Side-chain recognition between a minibinder and an SRPBCC family protein

A tryptophan in a loop near the end of the target chain marks this site on an SRPBCC family protein. Aromatic and aliphatic side chains from helices and strands make up much of the remaining surface, along with arginines borne on loops.

The target sequence is MYVESKVELNLPKSKILDLIREPGNLNKYHPFCKRNEAIKWPGNGSVDHLEYHNGMKFNREFYNWTDNGYDLRIGGKRNMAIVNWVVEGDESRSSLRVRINPNIKNYILIENRLIQRLFWFLYIKPMLQSYINHVIKGFNHFMKTETNVSPNQFGTHRWFS

The starting minibinder, of 82 residues, is LSLKERLTRIVTAFFKNRVSFNILMARKFLGDGGDDDSDDIDDDKILAAVSGKTKYSPHSQRLINDAAASYAAALAAVARLN

Modelled complex:
């Protein structure tokens, strides 16, 4: 069970990599981010802090940091989600794909597998898909305009706003 | 079980799970809801959250109350099928 969103750009792959490798990069393009601050940076074992406008906050723990992006873990011991940032392209065209794999068993205490699947497809998935679509819209906006995304610029989100 | 009873169970379970999910998110992301580290959100915990017996931050309480209102509306809608 996962959601994902992708943007394609007429920009070099290196432009995407340079941005996502900056400490505090979410401050530039993440519409729900109030504050993003590196705690340990860069490379494998990096950690940063993310606070949303509504006061929700957590640390992100980074691994598989390569020339093709990185992975991160949210929630520490609770293991709330895994997020994959995949960068592809060449010197003229590039793409970023972000995938969220929530650890559903930590959110849904339903033994009935039919009701679990309905809850995922009718509630959790649409909510996470909306979230990642807004983040990708913000990324696209910043990459095209070099102007920081404003709070909730593409709409609010019930969980993060 | 009749068709009505099966639909009632599915609809009420779905909306009830939205309440439980919002309580669980508050506990895991914000450390809200105080005195119980259990991942098990039963009816007593739902009632405690809605009634104010368990304290939540204003944002978490709003999410819990919105889900609880939807659950109450679903129960009322099902009751009108009688």
């Amino acid at each position: 069970m996962y959601v994902e969103s992708k943007v394609e750009l007429n920009l070099p792959k290196s432009k995407i990599l340079d941005l996502i490798r900056e400490p505090g990069n979410l401050n530039k393009y993440h519409p729900f981010c109030k504050r993003n601050e590196a705690i340990k940076w860069p490379g494998n074992g990096s950690v940063d802090h993310l606070e949303y406008h509504n006061g929700m906050k957590f640390n992100r723990e980074f691994y598989n940091w390569t020339d093709n992006g990185y992975d991160l873990r949210i929630g520490g011991k609770r293991n709330m989600a895994i997020v994959n940032w995949v960068v592809e392209g060449d010197e003229s065209r590039s793409s970023l794909r972000v995938r969220i794999n929530p650890n559903i068993k930590n959110y849904i205490l339903i033994e009935n597998r039919l009701i679990q699947r309905l809850f995922w497809f009718l509630y959790i998935k649409p909510m996470l898909q909306s979230y990642i679509n807004h983040v990708i819209k913000g990324f696209n906006h910043f990459m095209k305009t070099e102007t920081n995304v404003s709070p909730n610029q593409f709409g609010t989100h019930r969980w993060f706003s | 079980l009749s068709l009505k009873e099966r639909l009632t169970r599915i609809v009420t379970a779905f909306f009830k799970n939205r309440v439980s999910f919002n309580i669980l998110m508050a506990r895991k992301f914000l450390g809200d809801g105080g005195d119980d580290d259990s991942d098990d959100i039963d009816d007593d915990k739902i009632l405690a959250a809605v009634s104010g017996k368990t304290k939540y931050s204003p944002h978490s309480q709003r999410l819990i109350n919105d889900a609880a209102a939807s659950y109450a509306a679903a129960l009322a809608a099902v009751a009108r099928l009688n």

All structures and binding effects described here are computed predictions rather than measurements. The binder meets the target mainly through its first helix, and the starting design serves as the initial running best.

The first mutant is Phe14Tyr/Lys28Asp, in helix 1. Its predicted affinity for the target is greatly improved. Binder Lys28 lies close to the like charge of target Arg78, whereas Asp28 forms a salt bridge with it and a hydrogen bond to target Tyr107. The ring at position 14 stays against target Phe119 and Leu122, exchanging Tyr123 for Leu118. Charge reversal is the likelier source of the gain, although this pair cannot separate the effects. Both substitutions carry forward.

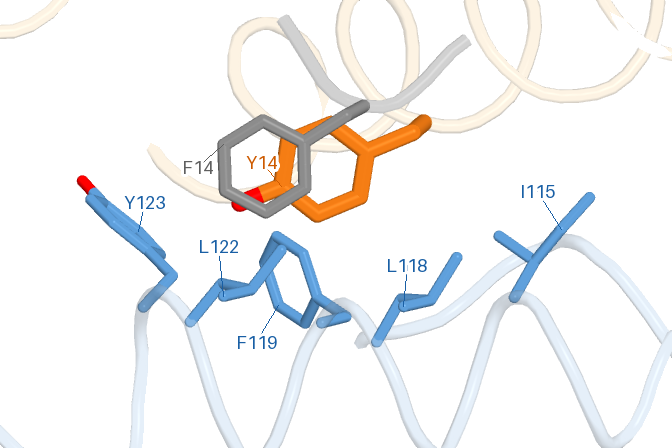
Phe14Tyr beside target Leu118, Phe119, Leu122 and Tyr123, with the old side chain in gray, the new in orange and target residues in blue. These views use one predicted model apiece and draw its polar contacts as dashes; a bond that most other predictions lack is treated as absent in the text.

If Tyr14Trp is made, the running best is expected to be roughly matched as a binder. The larger ring keeps the tyrosine's partners and reaches target Tyr123, but binder Asn22 loses its hydrogen bond to that residue. Gain and loss may cancel, and Tyr14 stays.

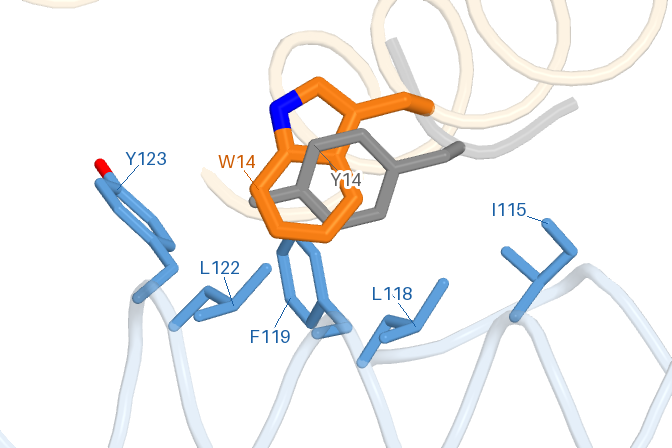
Tyr14Trp among target Ile115, Leu118, Phe119, Leu122 and Tyr123.

Judged against the running best, Tyr14Trp/Phe21Ile confers essentially no change in predicted binding. Binder Phe21 lies among target Tyr107, Phe119, Tyr123, Ile124 and Trp159, of which the smaller isoleucine reaches only Tyr107 and Phe119. New contacts from earlier in the helix to target Ile115 and Phe119 may compensate. Neither substitution is kept.

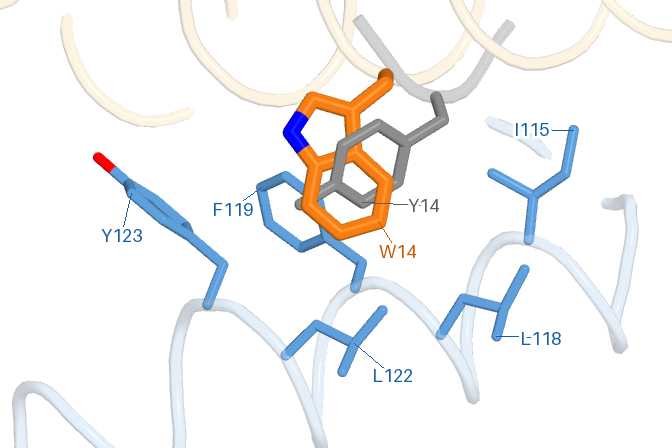
The Tyr14Trp substitution of Tyr14Trp/Phe21Ile, with target Leu118, Phe119, Leu122 and Tyr123.

The next mutant is Asn22His, also in helix 1. Modelled affinity improves. Histidine preserves the hydrogen bond to target Tyr123 and also rests against that residue and Trp159. The imidazole plausibly helps by offering a polar group and a flat surface together to these aromatic neighbours. His22 joins the running best.

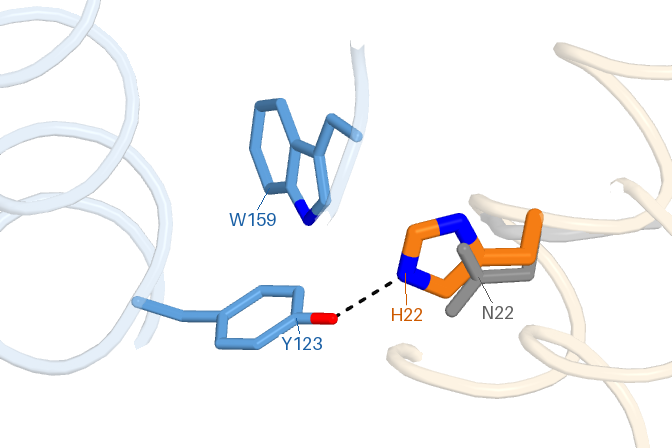
Asn22His next to target Tyr123 and Trp159.

With Asp28Pro/Phe29Tyr in place, the running best is predicted to remain by far the better binder. Proline gives up the salt bridge to target Arg78 and the hydrogen bond to Tyr107. Binder Phe29 nestles against target Met56, Phe58, Ile74 and Met80 and makes a backbone hydrogen bond with Lys57, while Tyr29 only grazes target Lys77 and Arg78. Proline may distort the helix end, or the hydroxyl may suit the nonpolar patch poorly. Both are discarded.

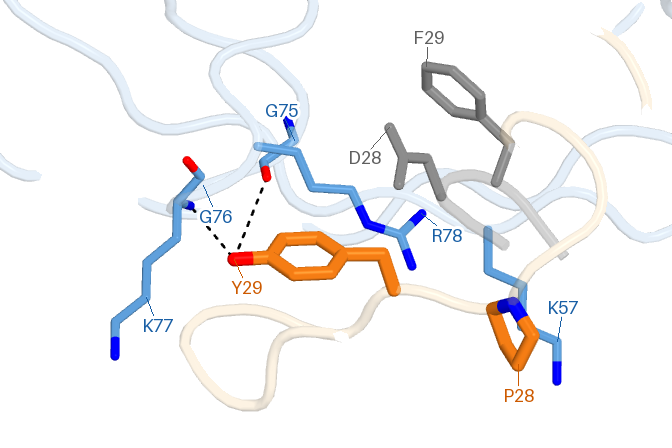
Asp28Pro/Phe29Tyr near target Lys57, Lys77 and Arg78, with the old binder superimposed on the new pose.

Relative to the running best, Asn17Trp/Arg18Phe confers greatly diminished binding in the model. Binder Asn17 touches target Ile108 and Ile110 and hydrogen-bonds to the backbone of Leu109. Tryptophan loses that bond and lies against target Ile110 and Ile115. Phe18 retains the arginine's contacts with target Phe119 and Tyr123, so bulk at position 17 is the more plausible cause, though it is not tested alone. The pair is dropped.

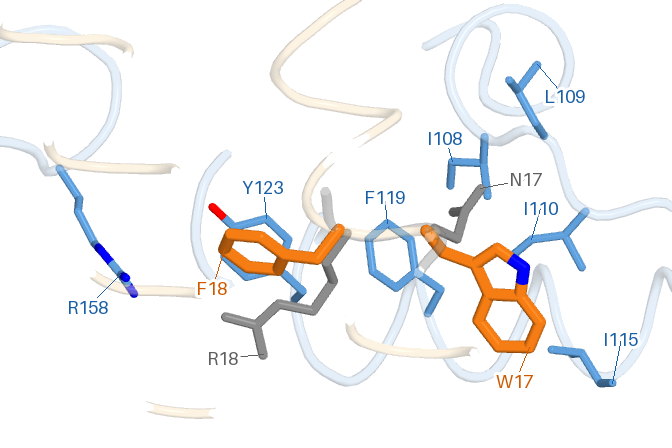
Asn17Trp/Arg18Phe with target Ile108, Leu109, Ile110, Phe119 and Tyr123.

Leu30Ser/Asp66Lys alters helices 1 and 3. Computed affinity is about maintained. Serine gives up most of the leucine's contact with target Gly55 and Met56, and lysine replaces a salt bridge to target Arg158 with a like charge. Both changes look unfavourable, so the contacts do not explain the result. The running best stands.

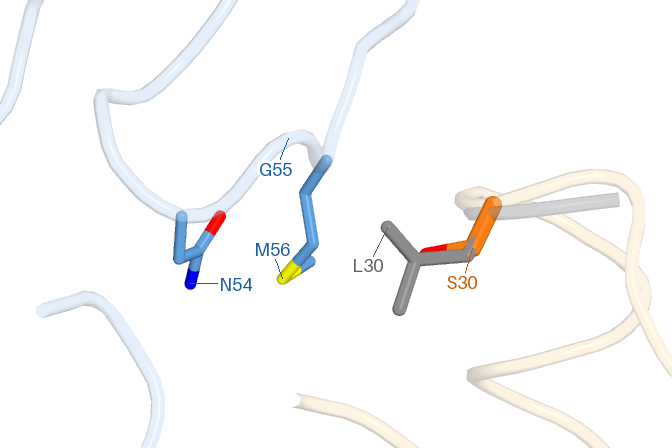
Leu30Ser beside target Asn54, Gly55 and Met56.

If Arg18Tyr/Asp39Gln is introduced, the mutant is expected to bind about as well as the running best. Tyr18 still lies on target Phe119 and Tyr123, and it hydrogen-bonds to target Arg158 where arginine presents a like charge. In the binder's loop, Gln39 trades a salt bridge with target Arg78 for contact with Leu109. The effects may offset each other or both be small, and neither substitution is adopted.

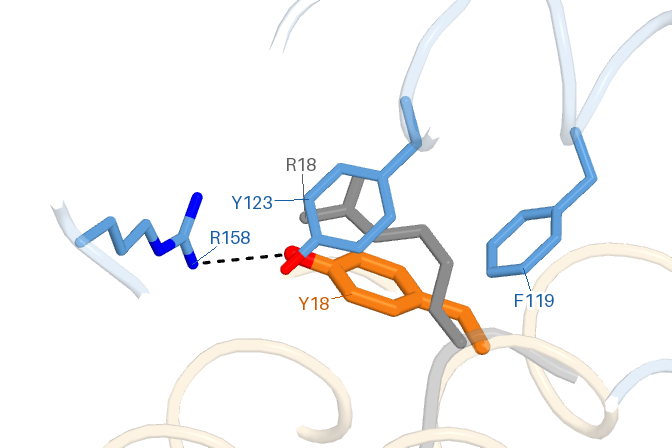
Arg18Tyr with target Phe119, Tyr123 and Arg158.

Set against the running best, Asp39Leu confers no appreciable change in predicted binding. Leucine touches target Arg78 without pairing with its charge, which suggests that this loop salt bridge is dispensable, perhaps because binder Asp28 already serves the same arginine. Asp39 remains.

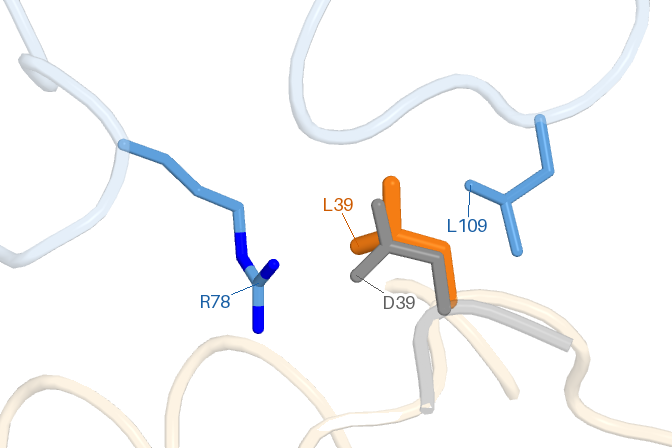
Asp39Leu near target Arg78 and Leu109.

Next comes Arg18Leu/His59Tyr. Modelled affinity holds about level. Leu18 keeps contact with target Phe119 and Tyr123 and removes the charge near Arg158. In helix 3, His59 hydrogen-bonds to target Asn54 and the backbone of Trp159, whereas tyrosine simply rests against target Asn54 and Ser161. Relief of repulsion might balance the lost bonds. The pair is not retained.

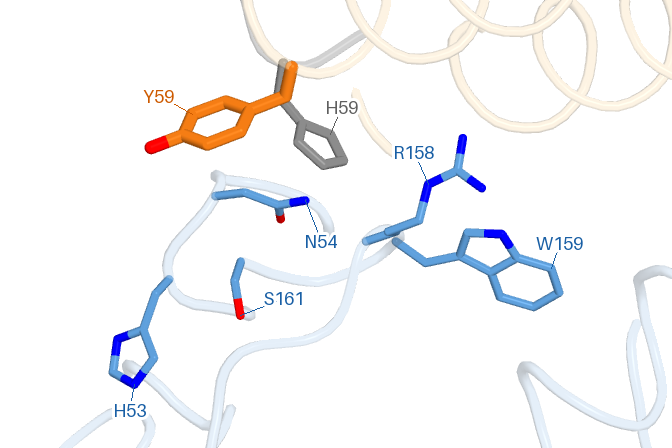
His59Tyr among target Asn54, Arg158, Trp159 and Ser161.

If Tyr14Phe is made alone, the prediction is a near match for the running best. Either ring touches target Leu118, Phe119 and Leu122, so the hydroxyl appears to add little. This supports Asp28 as the main source of the first mutant's gain. The running best is unchanged.

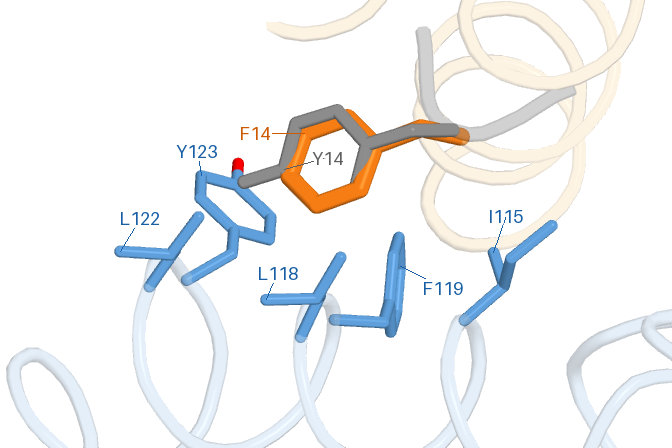
Tyr14Phe against target Leu118, Phe119 and Leu122.

Judged against the running best, Asn17Thr/Arg18Tyr confers improved predicted binding. Threonine gives up the hydrogen bond to the backbone of target Leu109 and sits against Ile108 and Phe119, while Tyr18 again hydrogen-bonds to target Arg158. A compact, partly nonpolar residue may suit the hydrophobic surroundings of position 17, but this comparison alone credits neither substitution. Both carry forward.

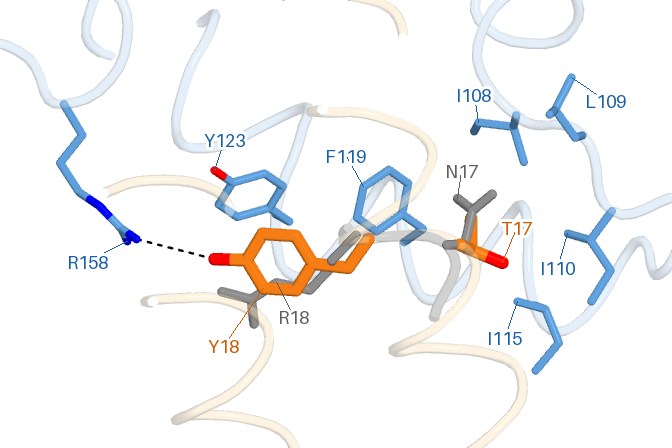
Asn17Thr/Arg18Tyr with target Ile108, Ile110, Phe119, Tyr123 and Arg158.

Phe21Met/Leu30Tyr changes two hydrophobic residues of helix 1. Computed affinity is much worse. Methionine reaches the same target residues as the phenylalanine, and Tyr30 keeps target Gly55 and Met56 while adding a hydrogen bond to Asn54. Binder Met25 loses touch with target Met80, but the contacts hardly account for so large a decline. The mutant is set aside.

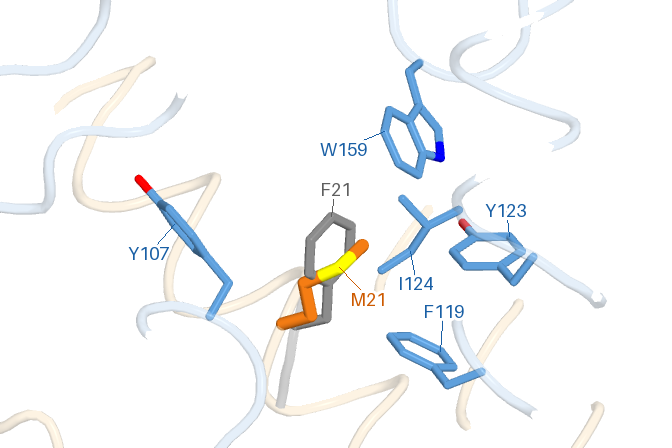
Phe21Met among target Tyr107, Phe119, Tyr123, Ile124 and Trp159.

If Asp37Tyr/Ile41Tyr goes into the binder's loop, the running best is expected to stay the better binder. Asp37 only brushes target Lys77, and its replacement finds no lasting partner. Tyr41 touches target Leu109 just as isoleucine does. The rings gain no new partners and may disturb the loop, so neither is kept.

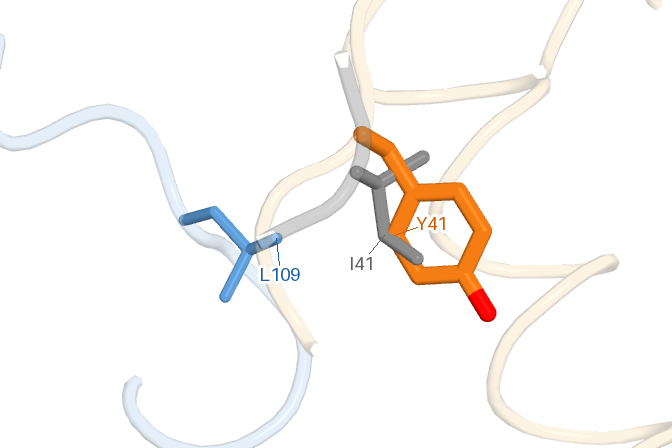
Ile41Tyr beside target Leu109.

Compared with the running best, Tyr14Phe/Tyr18Arg confers improved binding in the model. Both positions keep their nonpolar contacts. The hydrogen bond from Tyr18 to target Arg158 disappears, and binder Arg62 comes to lie against that arginine, changes that do not clearly explain the gain. Both substitutions are kept. This mutant differs from the earlier Tyr14Phe single mutant only by Thr17, which points to a benefit from threonine in this background.

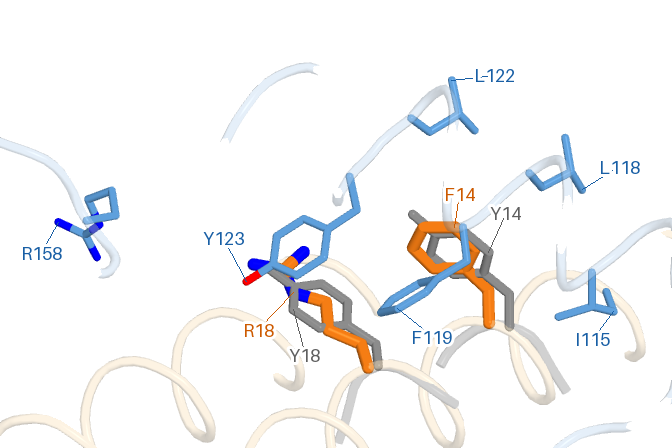
Tyr14Phe/Tyr18Arg with target Leu118, Phe119, Leu122, Tyr123 and Arg158.

The best design overall is therefore Asn17Thr/Asn22His/Lys28Asp relative to the start. It is predicted to bind far better than the starting design, and its interface is modelled with confidence.

Its sequence is LSLKERLTRIVTAFFKTRVSFHILMARDFLGDGGDDDSDDIDDDKILAAVSGKTKYSPHSQRLINDAAASYAAALAAVARLN

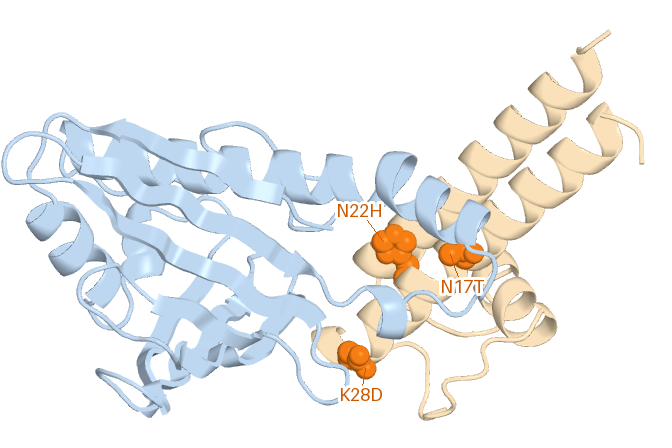
The whole final complex, with the target in pale blue, the binder in pale orange and the side chains of Asn17Thr/Asn22His/Lys28Asp as orange spheres.

For this target, the predictions favor a largely hydrophobic helical face with a few well-placed polar groups. Binder position 14 presents an aromatic ring to target Leu118, Phe119 and Leu122, position 17 suits a compact threonine, position 22 a histidine against target Tyr123 and Trp159, and position 28 an acid facing target Arg78. Binder Phe21, Leu24, Met25, Phe29 and Leu30 supply much of the remaining nonpolar surface, with helix 3 adding polar contacts. Binder positions 18 and 39 accept varied side chains, and the salt bridges from positions 39 and 66 appear optional. The predictions disfavor lysine at position 28 and, as tested in pairs, Pro28 with Tyr29, Trp17 with Phe18, Met21 with Tyr30, and tyrosines at loop positions 37 and 41.